How does an antibody take hold of a surface where acidic and basic side chains sit right beside greasy ones? Covering hydrophobic groups is usually favorable, but covering a charge strips away its water, and something has to repay that cost. This is the problem posed by our site, a stretch of loops and strands on a PaaI family thioesterase from Sphingomonadaceae.

Here is the target's sequence: MIRLPPYGEALGIEPIRDEHSRLVLKLPFGNHVSGRPGFLHGGAIAGLLEIAGIMSLYDQLGEDDRPQVKPITVTTDFMRNGFPKMTYAAGIITRSGRRMANVESFAWQDDESKPIAASRMNLLLVRK

And here is the antibody Fv we start from: VH: QVQLVQSGAEVKKPGSSVKVSCKASGGTSSNSEISWVRQAPGQGLEWMGGIVPSSGITNYAQKFQGRVTITADESTSTAYMELSSLRSEDTAVYYCARARLSIFGFVFWGQGTLVTVSS VL: DIVMTQSPDSLAVSLGERATINCKSSQSLVYSGIEMNWLAWYQQKPGQPPKLLIYWASKRLSGVPDRFSGSGSGTDFTLTISSLQAEDVAVYYCQQVFDDIDTFGQGTKVEIK

Every structure is a computed model, and whether a change helps or hurts binding is predicted, with no measurement to confirm it. Antibody residues carry HC or LC, for heavy or light chain, and are numbered sequentially along each chain; residues without that label belong to the target. Each candidate is built on the running best and compared with it.

We begin in CDR-H2, with HC valine 52 to lysine, which is predicted to be strongly deleterious. The valine rests against the target's Asp111, so a salt bridge might seem within reach, yet with lysine the complex cannot be modelled reliably. Perhaps the long, charged chain does not fit where the compact valine does.

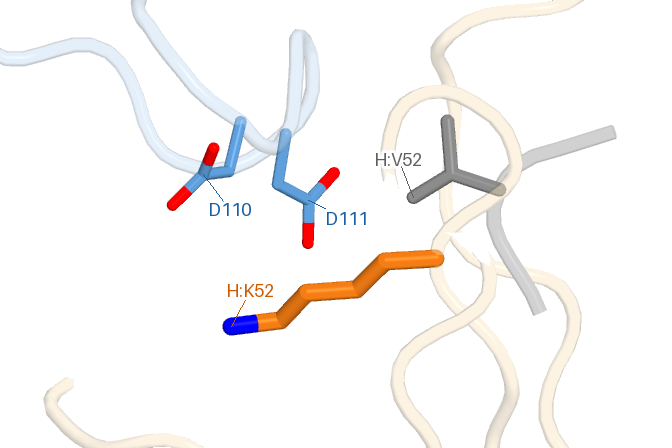
HC valine 52 to lysine, with the old side chain in gray, the new one in orange, and target Asp110 and Asp111 in blue. These views use one predicted model apiece and draw its polar contacts as dashes; the text goes by what most predictions agree on, which may be fewer bonds.

In CDR-L1, LC tyrosine 31 to lysine is expected to give a weaker binder. The tyrosine lies against Arg80 and hydrogen bonds to it, whereas the lysine candidate has no dependable placement. Repulsion between the positive charges is a reasonable inference.

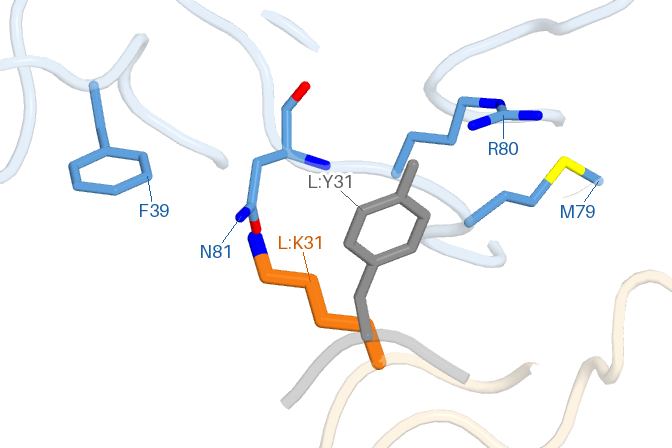
LC tyrosine 31 to lysine, laid onto the earlier design's pose, near target Met79, Arg80 and Asn81.

Next comes HC threonine 28 to glutamate, in CDR-H1, and it is predicted to be neutral. Either residue hydrogen bonds to His20 through its backbone, which may be why the side chain matters little. We stay with the starting design.

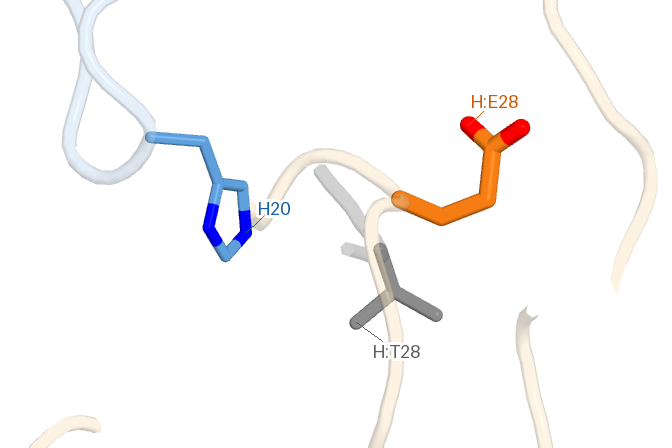
HC threonine 28 to glutamate, beside target His20.

In CDR-H3, HC leucine 101 to phenylalanine is predicted to be beneficial. Leucine touches Ile92 and Glu112; phenylalanine lies against Ala90, Phe106, Trp108 and Glu112. A broad, flat ring plausibly covers this aromatic patch of the strands better. Elsewhere, HC Phe104 gains contact with Ser113, while LC Trp38 loses Lys114. This candidate becomes the running best.

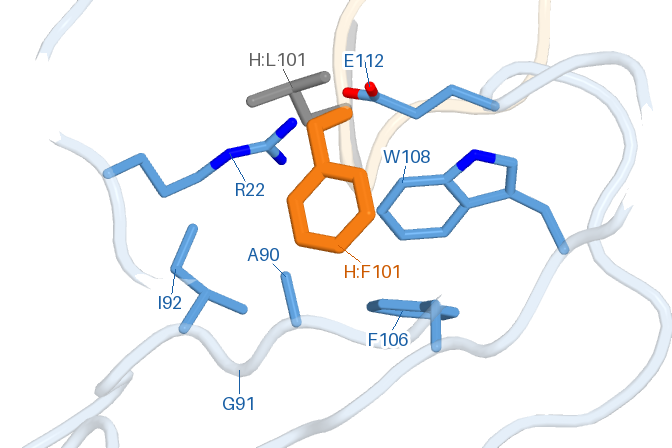
HC leucine 101 to phenylalanine, among target Ala90, Ile92, Phe106, Trp108 and Glu112.

In the same loop, HC serine 102 to lysine together with HC phenylalanine 104 to lysine is expected to give a much weaker binder. The serine meets Ile92 and Phe106, and the phenylalanine meets Phe106, Ser113 and Pro115. With the lysines, no convincing complex emerges. Charge probably suits this largely nonpolar surface poorly, though we cannot apportion the blame.

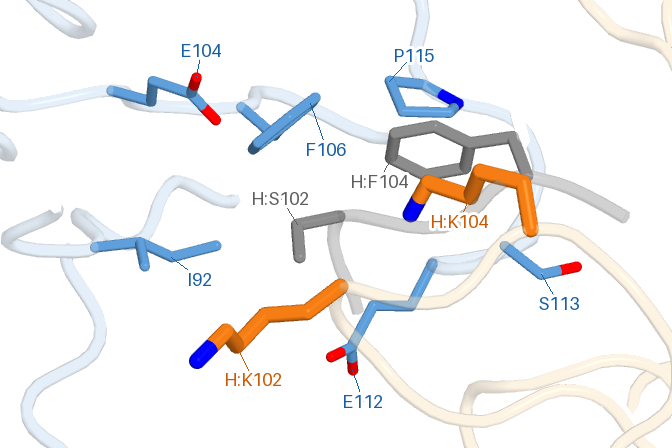
HC serine 102 to lysine and HC phenylalanine 104 to lysine, near target Ile92, Phe106, Ser113 and Pro115.

Now we pair HC serine 29 to aspartate, in CDR-H1, with LC tryptophan 38 to tyrosine, in CDR-L1. The combination is predicted to be strongly deleterious. The serine hydrogen bonds to Glu112, while the tryptophan bonds to the Met79 backbone and leans on Met79, Arg80 and Pro115. The candidate's binding geometry is uncertain, so charge repulsion and a smaller ring both remain suspects.

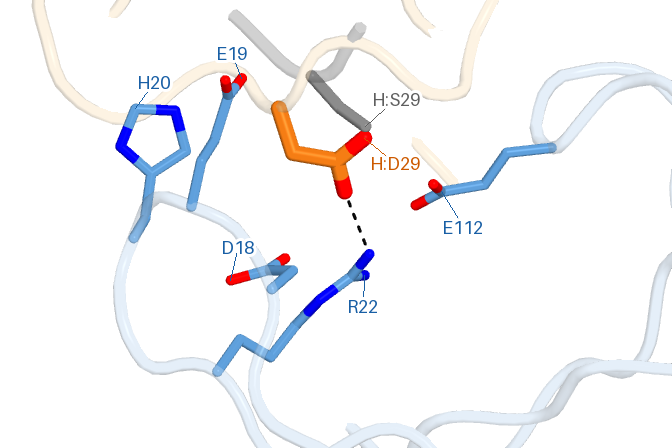
HC serine 29 to aspartate, near target Glu19, Arg22 and Glu112.

Combine HC serine 29 to aspartate instead with LC valine 97 to phenylalanine, in CDR-L3, and the candidate is expected to be a weaker binder. LC position 97 keeps its backbone hydrogen bond to Arg80. The aspartate, however, trades a hydrogen bond to Glu112 for a close approach of negative charges, and HC Ser30 loses its backbone bond to Glu19. That points toward the aspartate, although it is never tested alone.

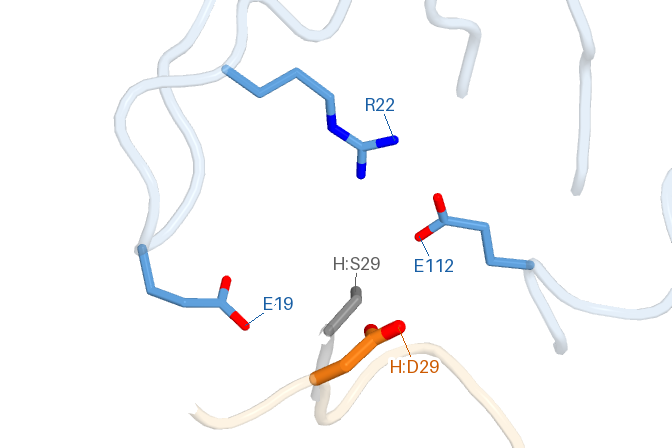
HC serine 29 to aspartate, with target Glu19, Arg22 and Glu112.

Back in CDR-L1, LC tyrosine 31 to alanine is predicted to be neutral. In the running best the ring rests on Met79 and Arg80, which alanine only grazes. Apparently that packing is worth little, but with nothing gained, the tyrosine stays.

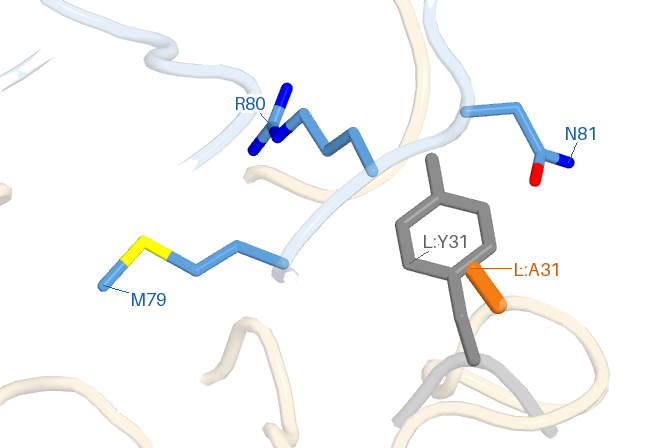
LC tyrosine 31 to alanine, beside target Met79, Arg80 and Asn81.

What about HC phenylalanine 104 to asparagine, in CDR-H3? This replacement is predicted to be deleterious. The ring's contacts with Phe106, Ser113 and Pro115 disappear, and asparagine finds no lasting partner. HC Phe101 also shifts from Ala90, Trp108 and Glu112 toward Ile92, suggesting that one ring helps position the other.

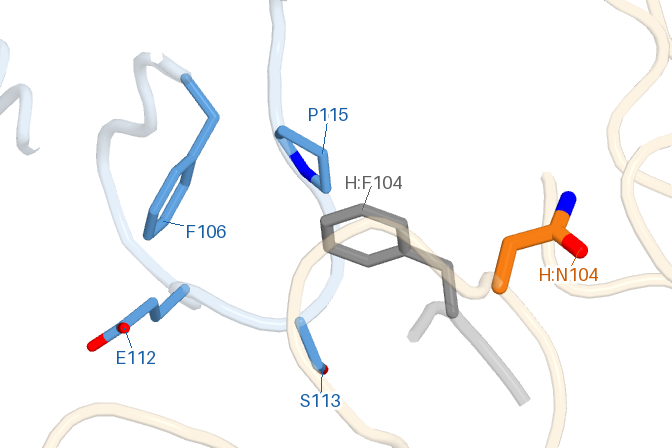
HC phenylalanine 104 to asparagine, near target Phe106, Ser113 and Pro115.

Nearby, HC phenylalanine 101 to proline is expected to give a weaker binder. Proline gives up Ala90, Phe106 and Trp108 and scarcely reaches Glu112, while HC Thr28 loses its backbone bond to His20. Proline is probably too small to cover the patch, and it may also constrain the loop.

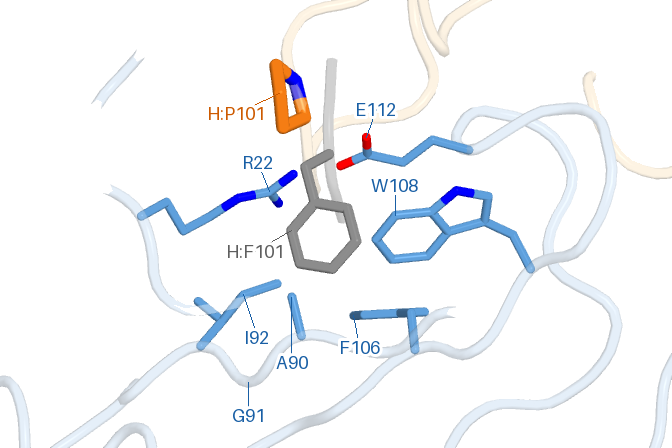
HC phenylalanine 101 to proline, among target Ala90, Phe106, Trp108 and Glu112.

In CDR-H1, HC serine 30 to arginine is predicted to be neutral. The backbone hydrogen bond to Glu19 survives, while serine's side-chain bond gives way to simple packing against that glutamate. The opposite charges form no salt bridge in the model, and the replacement is not kept.

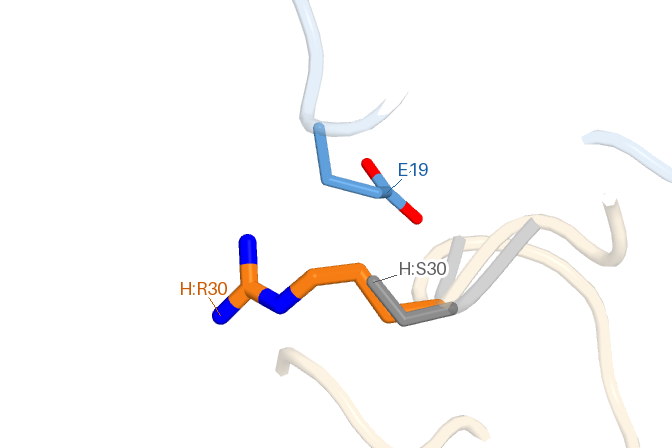
HC serine 30 to arginine, beside target Glu19.

Turning to CDR-L1, LC isoleucine 34 to tyrosine is predicted to be strongly beneficial. Isoleucine contacts Phe78 and Met79; tyrosine keeps those, extends to Arg80 and Asn81, and hydrogen bonds to Asn81. A ring with a polar tip seems well matched to this partly greasy, partly polar stretch. LC Trp38 regains Lys114, though LC Val97 and LC Phe98 lose their backbone bonds to Arg80. The tyrosine joins HC Phe101 in the running best.

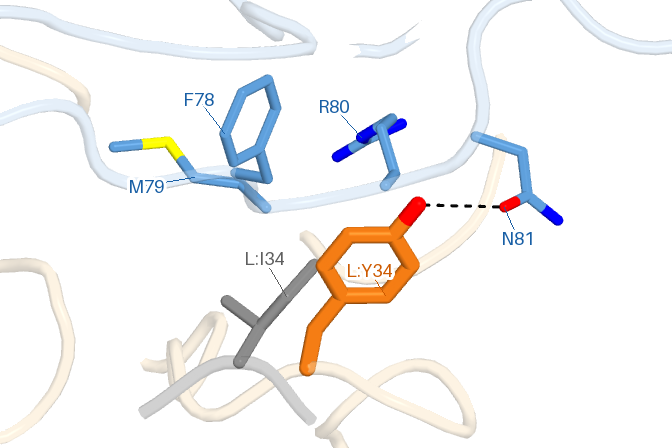
LC isoleucine 34 to tyrosine, along target Phe78, Met79, Arg80 and Asn81.

With HC phenylalanine 101 to isoleucine, in CDR-H3, the candidate is expected to be a much weaker binder. Isoleucine holds on to Ile92 and Glu112 but loses Ala90, Phe106 and Trp108, leaving the footprint of the original leucine. Hydrophobicity alone seems insufficient here without the ring's reach and shape.

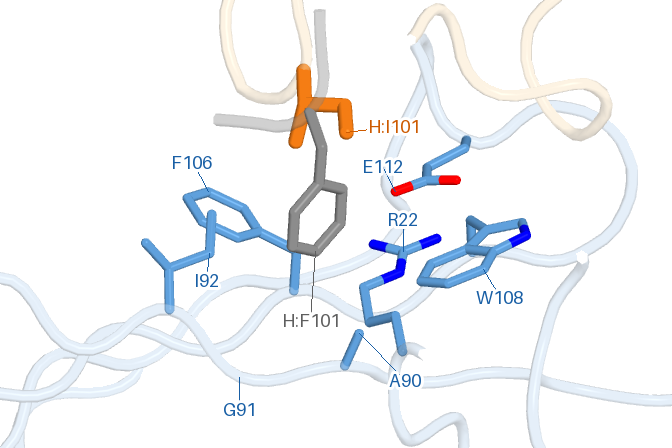
HC phenylalanine 101 to isoleucine, among target Ala90, Ile92, Phe106, Trp108 and Glu112.

In CDR-H1, HC asparagine 31 to serine together with HC glutamate 33 to methionine is predicted to be beneficial. The serine preserves a backbone-to-backbone bond with Glu112 and swaps packing on that residue for a side-chain hydrogen bond. The methionine preserves a backbone bond to Asp111 while removing a negative charge beside it. New hydrogen bonds also link HC Ser29 to Arg22 and the LC Val97 backbone to Lys114. Better bonding or relieved repulsion could be responsible, and both replacements pass into the running best.

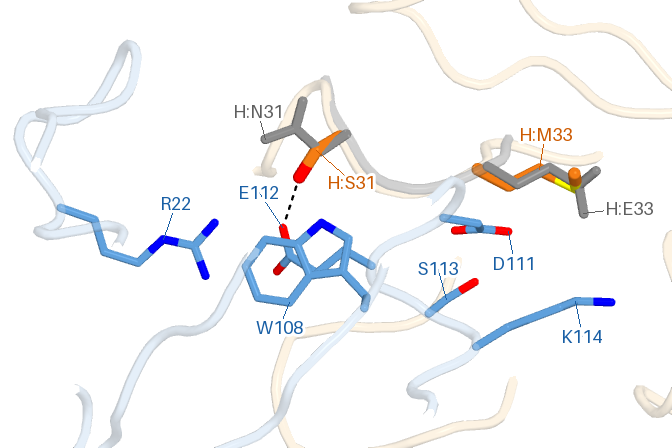
HC asparagine 31 to serine and HC glutamate 33 to methionine, near target Arg22, Asp111, Glu112 and Lys114.

In CDR-L1, LC tyrosine 31 to glutamate is predicted to be neutral. Glutamate keeps the contact with Arg80 and adds hydrogen bonds to the backbone and side chain of Asn81. The CDR-L3 backbone bonds to Arg80 return, while LC Trp38 loses Lys114. The contacts alone do not explain the lack of gain, and the tyrosine stays.

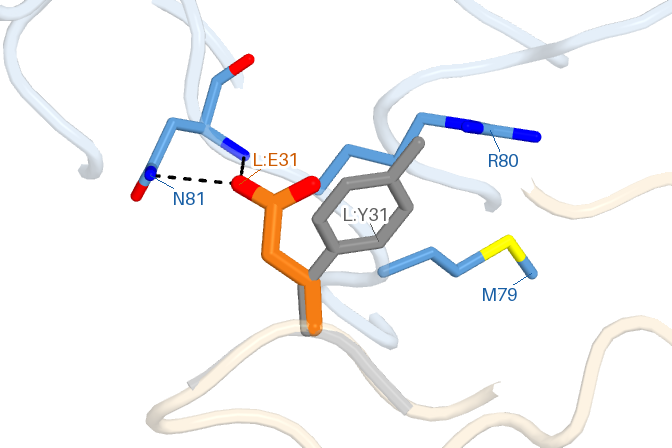
LC tyrosine 31 to glutamate, beside target Met79, Arg80 and Asn81.

Then HC methionine 33 to tyrosine, in CDR-H1, is expected to give a weaker binder. The backbone bond to Asp111 remains and the ring now presses against that residue, but the bonds from HC Ser29 to Arg22 and LC Val97 to Lys114 vanish. The bulk may nudge the interface out of alignment.

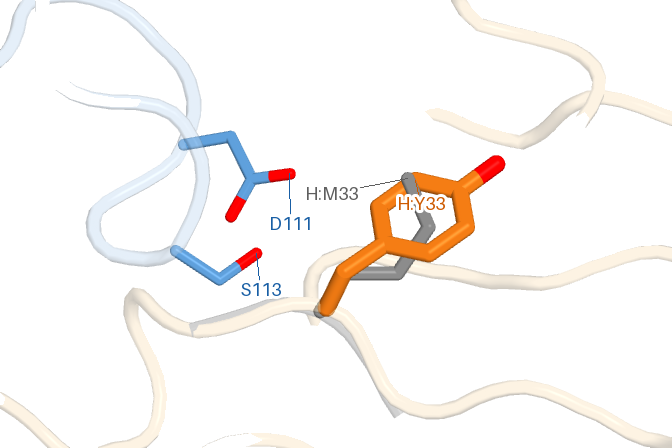
HC methionine 33 to tyrosine, near target Asp111 and Ser113.

In CDR-L1, LC tyrosine 31 to serine with LC methionine 36 to glutamate is predicted to be deleterious. Where tyrosine rests on Arg80, serine only brushes Met79 and Arg80. The glutamate still touches Met79, as methionine does, but brings its charge close to Asp77. Since alanine is tolerated at LC position 31, that repulsion is the likelier cause, though the pair cannot prove it.

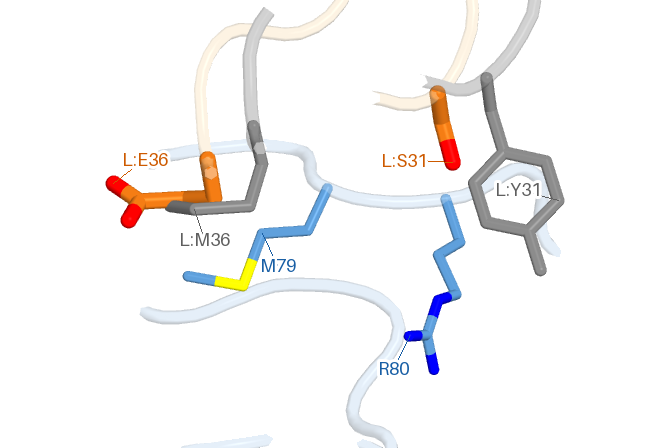
LC tyrosine 31 to serine and LC methionine 36 to glutamate, near target Met79 and Arg80.

The overall best therefore carries HC asparagine 31 to serine, HC glutamate 33 to methionine, HC leucine 101 to phenylalanine and LC isoleucine 34 to tyrosine. It is expected to be a much stronger binder than the starting design, and its interface is modelled with confidence.

Its sequence is: VH: QVQLVQSGAEVKKPGSSVKVSCKASGGTSSSSMISWVRQAPGQGLEWMGGIVPSSGITNYAQKFQGRVTITADESTSTAYMELSSLRSEDTAVYYCARARFSIFGFVFWGQGTLVTVSS VL: DIVMTQSPDSLAVSLGERATINCKSSQSLVYSGYEMNWLAWYQQKPGQPPKLLIYWASKRLSGVPDRFSGSGSGTDFTLTISSLQAEDVAVYYCQQVFDDIDTFGQGTKVEIK

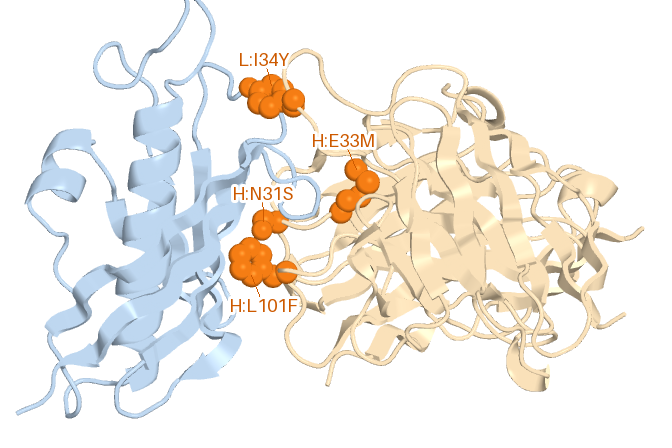
The whole final complex, with the target in pale blue, the binder in pale orange and the side chains that differ from the start as orange spheres.

So what does this target want? The predictions favor aromatic rings in two regions. Over the strands, they favor phenylalanine at HC 101, covering Ala90, Ile92, Phe106 and Trp108, with HC Phe104 alongside. From Phe78 to Asn81, they favor tyrosine at LC 34, which both packs and hydrogen bonds, while LC Met36, LC Trp38 and LC Trp56 gather around Met79.

Near Asp111 and Glu112, they favor uncharged residues: serines at HC 29 and HC 31, methionine at HC 33 and compact valine at HC 52, remembering that the gain at HC 31 and HC 33 belongs to the pair. LC Asp102 keeps its salt bridge to Lys114, although its importance is untested. HC 28, HC 30 and LC 31 tolerate some change without predicted gain.

The predictions argue against losing either of those CDR-H3 rings, against a bulky tyrosine at HC 33, and against lysine at HC 52, at LC 31, or at HC 102 and HC 104 together. More tentatively, they favor keeping acidic side chains away from the target's Asp77, Asp111 and Glu112.